Changing an antibody Fv against a RelE/ParE family toxin

The target is a Bacteroidota toxin of the RelE/ParE family, from a type II toxin-antitoxin system, and the sequence may cover just one domain of it. The binder is an antibody Fv. All structures and outcomes here come from computational prediction, with no assay behind them.

Target sequence: MGAYKISKECEIDISEIYEYGIEKFGLKQAQEYLIGLHNLFQTLTENSGIGTDASEFYLTLKRFVYKSHMVFYLQSESGIFIVRTLSQKYGLRTSFDIIISKK

Starting design: VH: EVKLVESGGDLVKPGGSLKLSCAASGFTFSHLAMSWVRQTPDKRLEWVATILAKRKIPYYPDSVKGRFTISRDNAKNTLYLQIDSLKSEDTAIYFCARTLSGFMIDYWGQGTSVTVSS VL: DIVMTQSPATLSVTPGDRVSLSCRASQTDDNNLHWYQQKSHESPRLLIKFIKTLESGIPSRFSGSGSGSDFTLSINSVEPEDVGVYYCQNGSEDTVTFGGGTKLEIK

This is the structural model for those sequences.
């Protein structure tokens, strides 16, 4: 049984999604969205191969769609490392310069 | 490493006021929600306030609403709790807490002790 | 507000025992249920998030389960360092509610 760990930048990504969701849709919908997101992270821990290859951005990186966002993650021996969770509307380039650390 | 250090706990009389502080380090304070949780002498945990990171929207339980004010100074990485009209039931250890998605608490400070006594 | 009820209040065990701690919500929970451990003279720490997900660095002898309004923290082989108080916490909507705690002690 594996665990997931969230990068420091992804913690910020999630906080921004949550606070934006509160503003646009209200607290209940924002919480449901985030609970579902964490459920997806656990699913990826159990089935890390279901993501699509994202190695064009960083070697061994994978991605998986969650509603209006894209989850980027790396597989590790003890689970997965959630690198970013970014809106599908915005470009991805600025996100990778800051966070991706291959260990 | 995440560190949360509370201060400002004291012995105060009923009806008085007190302001607690929490110094935060080891993370991007300005982007994460923060909470105060108290532990009463019978060891029960009671959530007393949460404040969002950027929008700074506060949330309180009805038991403290109107008497407690949570605030933050993102430039100083400091969380505050103003407690007014103190009552004996406010006697507790007050913990500063980092809050992630859905009001989950992933880091707790050491706490600061507040005693309300005549 | 959701009321979180934990049972038993105190659980006395022998090292190596398998134990289960109960947490019941007064309303159906949306999987926003977390478990904390507080050892003597320490602050609480997060053990399990979102019902069943172990926090990084928590021993695998801990597990969480449940759904709806009934939740369980299990320790499959209690060790002496597991002594302490265990709290469940619901964070649904705009409120945070803790259970009353279960004290785990060694006979």
């Amino acid at each position: 049984m594996g665990a997931y760990k969230i990068s420091k930048e992804c913690e910020i990504d999630i906080s921004e999604i949550y606070e934006y969701g509160i503003e646009k849709f209200g607290l209940k919908q924002a919480q449901e969205y985030l609970i579902g997101l964490h459920n997806l992270f656990q699913t990826l821990t159990e089935n890390s191969g279901i993501g699509t290859d994202a190695s064009e951005f960083y070697l061994t990186l994978k991605r998986f769609v969650y509603k209006s966002h894209m989850v980027f993650y790396l597989q590790s021996e003890s689970g997965i490392f959630i690198v970013r969770t970014l809106s599908q509307k915005y470009g991805l380039r600025t996100s990778f310069d800051i966070i991706i650390s291959k260990k | 490493e995440v560190k949360l250090v509370e201060s400002g706990g004291d012995l105060v009389k009923p009806g008085g006021s007190l302001k607690l502080s929490c110094a935060a380090s080891g993370f991007t304070f300005s982007h994460l929600a923060m909470s105060w949780v108290r532990q009463t002498p019978d060891k029960r945990l009671e959530w007393v306030a949460t404040i969002l990171a950027k929008r700074k929207i506060p949330y309180y339980p009805d038991s403290v609403k109107g008497r407690f004010t949570i605030s933050r100074d993102n430039a100083k990485n400091t969380l505050y709790l103003q407690i007014d009209s103190l009552k004996s039931e406010d006697t507790a250890i007050y913990f500063c807490a980092r809050t992630l998605s859905g009001f989950m608490i992933d880091y707790w400070g050491q706490g600061t002790s507040v005693t309300v006594s005549s | 507000d959701i009321v979180m009820t934990q049972s038993p209040a105190t659980l006395s065990v022998t090292p190596g025992d398998r134990v289960s701690l109960s947490c019941r919500a007064s309303q159906t929970d949306d999987n926003n249920l977390h478990w904390y451990q507080q050892k003597s003279h320490e602050s609480p720490r997060l053990l399990i998030k979102f019902i069943k997900t172990l926090e990084s660095g928590i021993p695998s002898r801990f597990s969480g389960s449940g759904s709806g309004s009934d939740f369980t923290l299990s320790i499959n082989s209690v060790e002496p360092e597991d002594v302490g108080v265990y709290y469940c916490q619901n964070g649904s909507e705009d409120t945070v509610t803790f259970g009353g705690g279960t004290k785990l002690e060694i006979k």

Antibody residues are labelled heavy or light and numbered sequentially along each chain, not by an antibody scheme.

The starting design sits on a mostly helical surface. In CDR-H1, heavy T28 and H31 rest on target I12, and heavy L32 on target E11. CDR-H2 makes backbone hydrogen bonds to target E19, while heavy K54 and R55 form salt bridges with target E16 and E23. In CDR-H3, heavy R98 pairs with target E11, and heavy S101 reaches target L34 and H38. The light chain meets target Q31, I35, H38 and Q42, along with Y4 on a strand. Each candidate is made from the best design so far, the incumbent, and compared with it.

1. Light F50→I changes a CDR-L2 phenylalanine that packs against target H38. The variant's predicted affinity is far lower than the incumbent's. Isoleucine still reaches target H38, but the pose shifts and heavy T28 and H31 come off target I12. A branched aliphatic side chain may be a poor substitute for a flat ring against histidine.

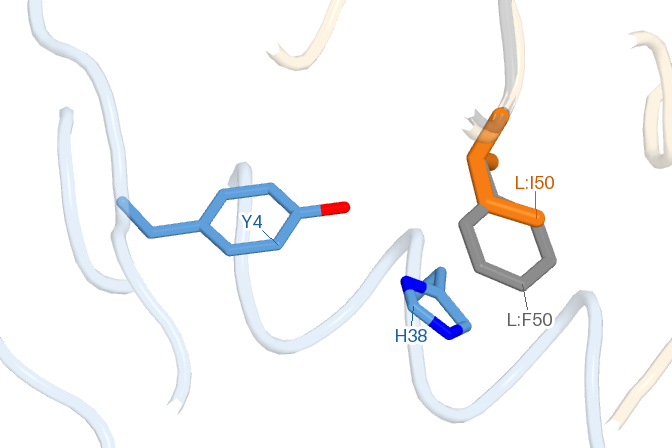
Light F50→I near target Y4 and H38, with the old binder laid onto the new pose, the old side chain in gray, the new one in orange and target residues in blue. Here and below, any dashes link polar atoms that lie close in one sampled model; some don't hold up in repeat predictions, and the text doesn't count them.

2. Heavy R55→D reverses a charge in CDR-H2, where the arginine forms a salt bridge with target E23 and a backbone hydrogen bond to target E19. The modelled interaction is essentially unaffected, and the incumbent stays. The aspartate lies near the like charge of target E23, and the pose shifts, trading CDR-H1 contacts at target I12 for others at target I14, S15 and E19. Either the salt bridge is worth little or the new contacts compensate.

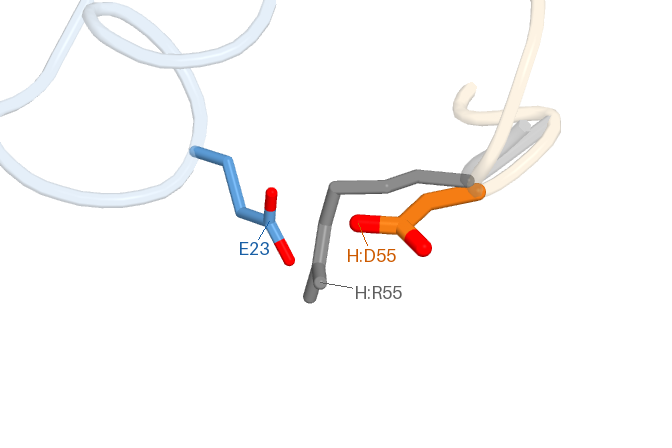
Heavy R55→D beside target E23, with the old binder laid onto the new pose.

3. Light F50→S replaces the ring on target H38 with a small polar side chain. The prediction is a far worse binder. The model cannot place this variant with confidence, so there are no new contacts to read. Serine presumably offers too little surface to fill the ring's place.

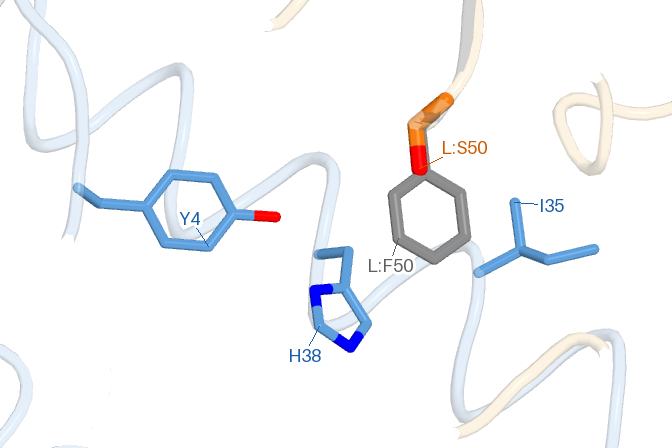
Light F50→S near target Y4, I35 and H38, with the variant laid onto the earlier design's pose.

4. Light F50→L puts a different hydrophobic residue where the ring meets target H38. Computed affinity falls far below the incumbent's. As with isoleucine, the contact with target H38 survives, but the pose moves and heavy T28 and H31 lose their hold. Light E55 also ends up near the like charge of target E11. Hydrophobicity alone seems insufficient at light 50.

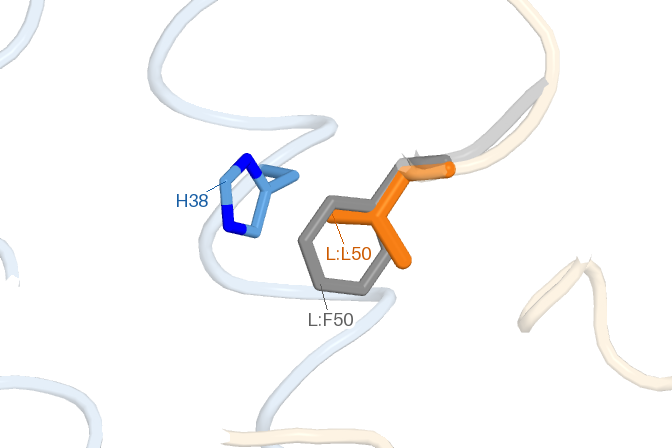
Light F50→L beside target H38, with the old binder laid onto the new pose.

5. Heavy H31→S shrinks a CDR-H1 residue that lies against target I12 and hydrogen bonds through its backbone to target S15. The predicted interaction is about the same, and the change is not kept. Serine preserves both contacts. A backbone bond needs no particular side chain, which probably helps explain the tolerance.

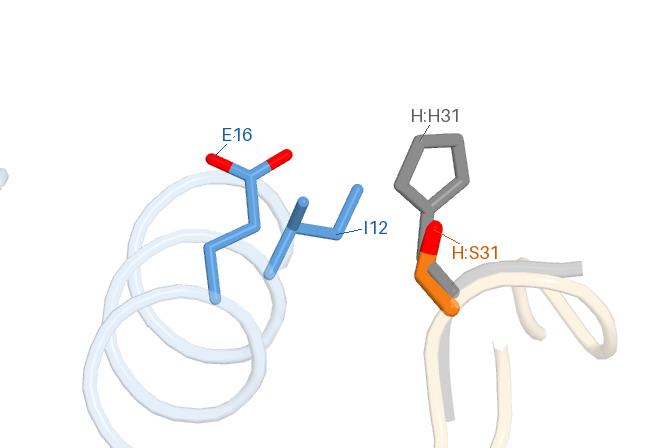
Heavy H31→S with target I12 and E16.

6. Heavy A33→E lengthens a CDR-H1 residue that has no consistent contact with the target. The result is a better predicted binder, which becomes the incumbent. The glutamate hydrogen bonds to target S15 and packs on target Y18, while heavy L100 gains contact with target I14. Reaching this unused surface appears to outweigh placing an acid near target E19.

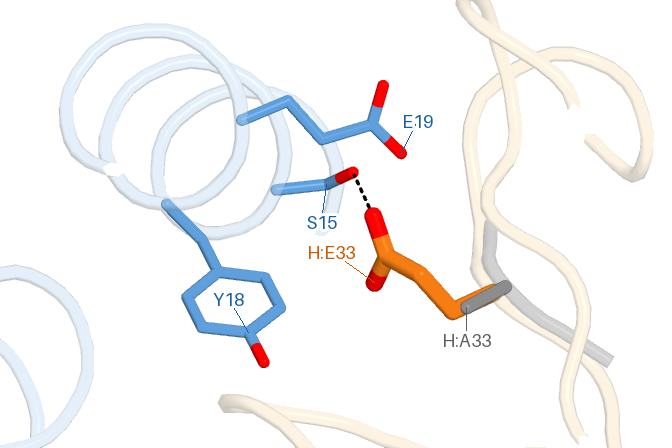
Heavy A33→E with target S15, Y18 and E19.

7. This candidate combines heavy K56→G + heavy F103→I + light K52→R + light E93→G. Neither lysine makes lasting contact, and heavy F103, in CDR-H3, only grazes target Y18 and Q31. Light E93, in CDR-L3, lies against target K28 and makes a backbone hydrogen bond to target Q31. Predicted affinity is higher, and all four changes carry forward.

Heavy I103 nestles against target Y18, Q31 and L34, and the neighbouring backbone of heavy S101 and G102 gains hydrogen bonds to target Q31, with heavy S101 also bonding to target Y18. Light R52 forms a salt bridge with target E46. Light G93 keeps the backbone bond, and heavy G56 remains out of contact. Some contacts go, including the bond from heavy E33 to target S15. A snugger CDR-H3 and the new charge pair are both plausible reasons, but no single change can be credited.

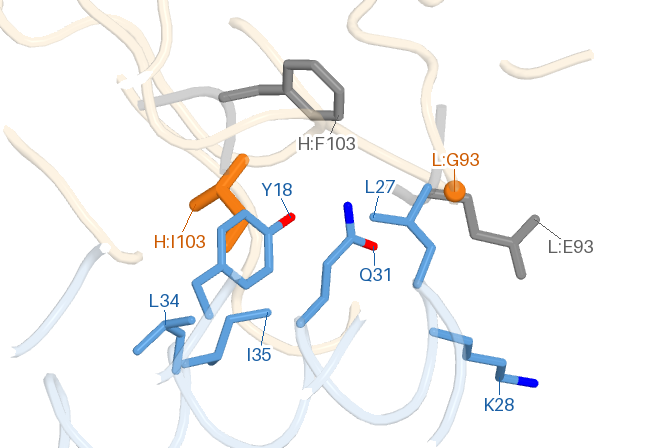
Heavy F103→I and light E93→G with target Y18, L27, K28, Q31, L34 and I35.

8. Light F50→E puts an acid in place of the ring, which now lies against both target I35 and H38. The interaction is predicted to suffer badly, and no reliable pose emerges. Burying a carboxylate against target I35 would likely be costly, on top of losing the ring.

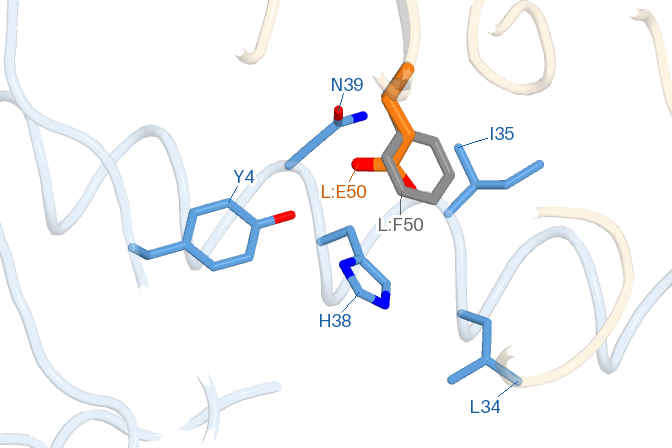
Light F50→E near target Y4, L34, I35, H38 and N39, with the variant laid onto the earlier design's pose.

9. The changes are heavy K54→Y + heavy S101→A + light N32→G + light S92→V. In the incumbent, the backbone of heavy K54 bonds to target E19, and that of heavy S101 to target Y18 and Q31. Light N32 rests on target I35, and light S92 has no regular partner. The model predicts a worse binder, so none is kept.

Heavy Y54 spreads over target S15, E16 and E19, but heavy A101 and G102 no longer bond to target Q31. Light G32 only brushes target I35, and light V92 does the same at target Q31. The lost bonds and packing may outweigh the tyrosine's added surface, though the effects cannot be separated.

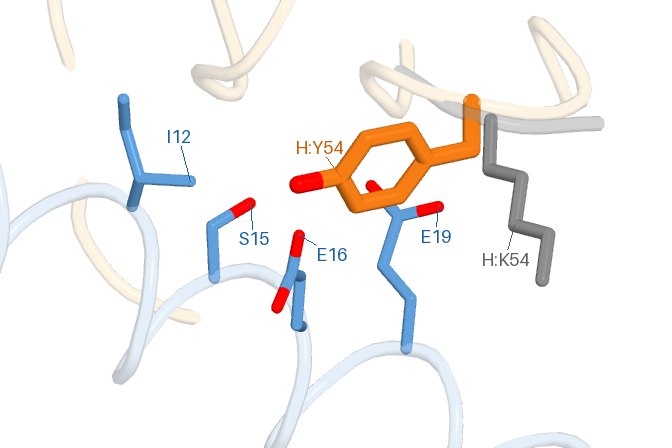
Heavy K54→Y with target I12, S15, E16 and E19.

10. This candidate carries heavy E33→D + heavy A53→G + heavy Y59→N + light F50→L. Heavy E33 packs on target Y18 and E19, heavy A53 makes a backbone bond to target E19, heavy Y59 skims target I22, and light F50 covers target I35 and H38. Predicted affinity is lower than the incumbent's.

The shorter heavy D33 loses the packing but stays near the charge of target E19. Heavy G53 gives up its bond, heavy N59 is out of contact, and the backbone bonds from heavy S101 and G102 disappear. Light L50 still meets both partners. It is a suspect, given candidate 4, but the heavy chain losses could also contribute.

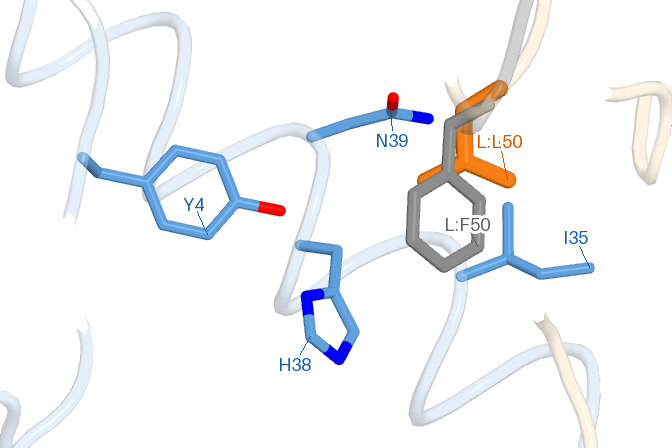
Light F50→L with target Y4, I35, H38 and N39.

11. Light F50→T sets a short, branched, polar residue in place of the ring on target I35 and H38. The modelled interaction suffers greatly. Threonine makes only glancing contact with target H38 and N39, and CDR-H3 loses its backbone bonds to target Q31. Every replacement so far fits the idea that this spot needs a broad aromatic face.

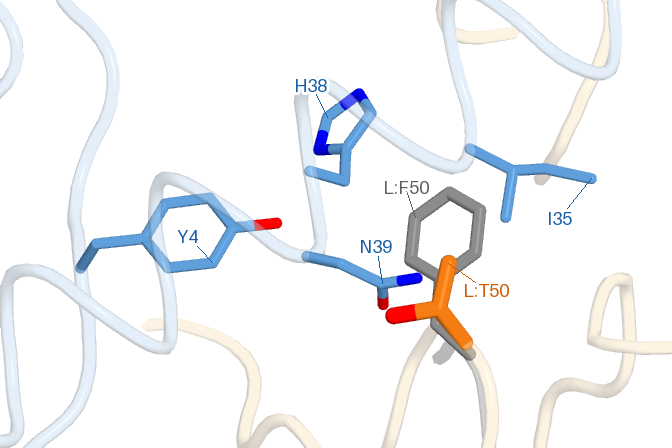
Light F50→T with target Y4, I35, H38 and N39.

12. Light T53→S removes a methyl group from a CDR-L2 residue that packs on target Y4 and Q42 and hydrogen bonds to the latter. This is a better binder by prediction, and it becomes the incumbent. Serine keeps the hydrogen bond and the contact with target Y4, while light R52 now packs on target Q42. Losing the methyl may let the loop settle more closely, although the contacts change too little to be sure.

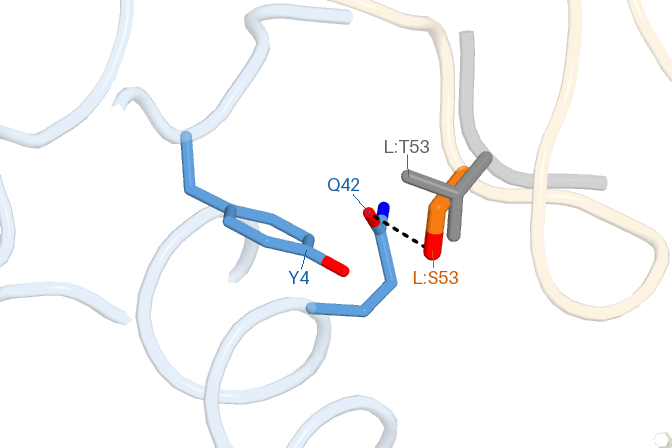
Light T53→S with target Y4 and Q42.

13. Light K49→Y alters a framework residue that lies against target Y4. Expected affinity is far lower than the incumbent's. The tyrosine still packs there and even adds a hydrogen bond to the backbone of target Y4, but heavy E33 loses its packing on target Y18 and E19. The local contacts do not explain the drop; the rigid ring may disturb how the rest of the Fv sits.

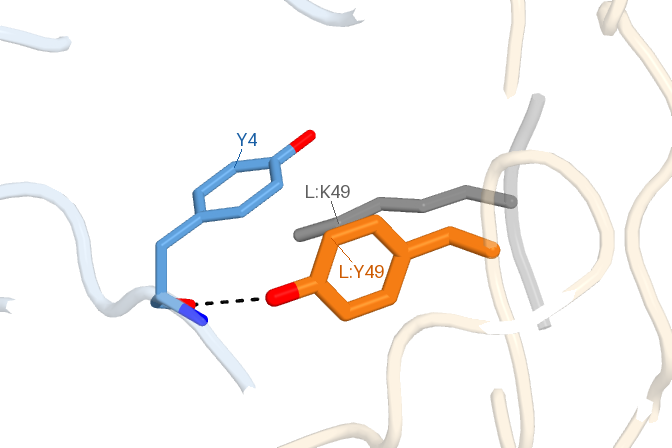
Light K49→Y beside target Y4.

14. The changes are heavy K54→Y + light K49→R + light R52→D + light G93→Y. Heavy K54 and light G93 make backbone bonds to target E19 and Q31 respectively, and light K49 rests on target Y4. Light R52 hydrogen bonds to target N39, packs on target Q42 and pairs with target E46. The interaction is predicted to suffer severely, and the incumbent stays.

Heavy Y54 again covers target S15, E16 and E19. Light R49 has only a faint hold on target Y4, light D52 loses all the arginine's contacts, and light Y93 trades its backbone bond for packing on target L27. An acid is a poor partner for target E46, making the charge reversal a plausible contributor, but no change is isolated.

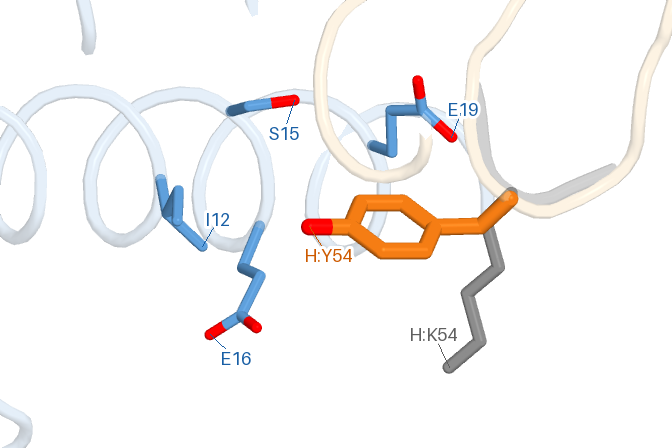
Heavy K54→Y with target I12, S15, E16 and E19.

15. Heavy E33→V replaces the acid that packs on target Y18 and E19, close to the latter's negative charge. Essentially no change in binding is predicted, and the incumbent stays. Valine keeps the packing on target Y18 and removes the repulsion, though heavy S101 loses its bond to target Q31. Reaching target Y18 probably matters more here than carrying a charge.

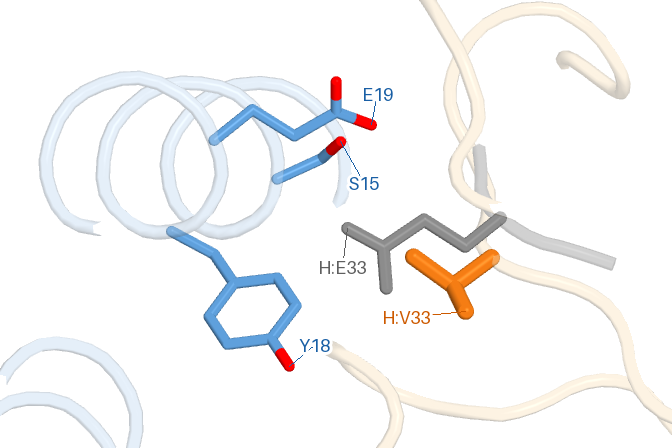
Heavy E33→V with target S15, Y18 and E19.

The best design overall is candidate 12, carrying heavy A33→E + heavy K56→G + heavy F103→I + light K52→R + light E93→G + light T53→S. It is predicted to bind far better than the start, with a confidently modelled interface.

Final design: VH: EVKLVESGGDLVKPGGSLKLSCAASGFTFSHLEMSWVRQTPDKRLEWVATILAKRGIPYYPDSVKGRFTISRDNAKNTLYLQIDSLKSEDTAIYFCARTLSGIMIDYWGQGTSVTVSS VL: DIVMTQSPATLSVTPGDRVSLSCRASQTDDNNLHWYQQKSHESPRLLIKFIRSLESGIPSRFSGSGSGSDFTLSINSVEPEDVGVYYCQNGSGDTVTFGGGTKLEIK

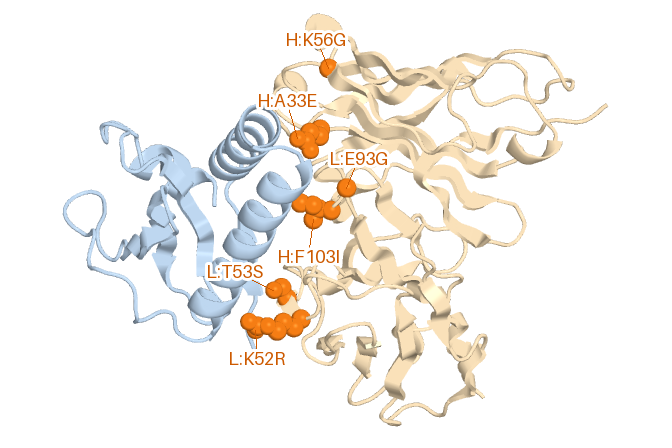
The whole final complex, with the target in pale blue, the binder in pale orange and the side chains that differ from the start as orange spheres.

For this target, the predictions most clearly favor phenylalanine at light 50, against target I35 and H38. Aliphatic, small polar and acidic replacements all fare far worse, and other aromatics are untested. Beside it, they favor lysine over tyrosine at light 49, on target Y4, and serine over threonine at light 53, bonding to target Q42. Arginine at light 52 suits target E46, though its evidence comes only from combined changes.

On the heavy chain, the predictions favor a side chain at position 33 that reaches target Y18, with glutamate and valine serving about equally. The best design also has a branched hydrophobic residue at heavy 103, against target Y18, Q31 and L34, and CDR-H3 backbone bonds to target Y18 and Q31. Heavy 31 and 55 each tolerate the one replacement tried. The changes to avoid are those that remove the light 50 ring, put a ring at light 49 or, less certainly, reverse the charge at light 52 or loosen CDR-H3 from the target.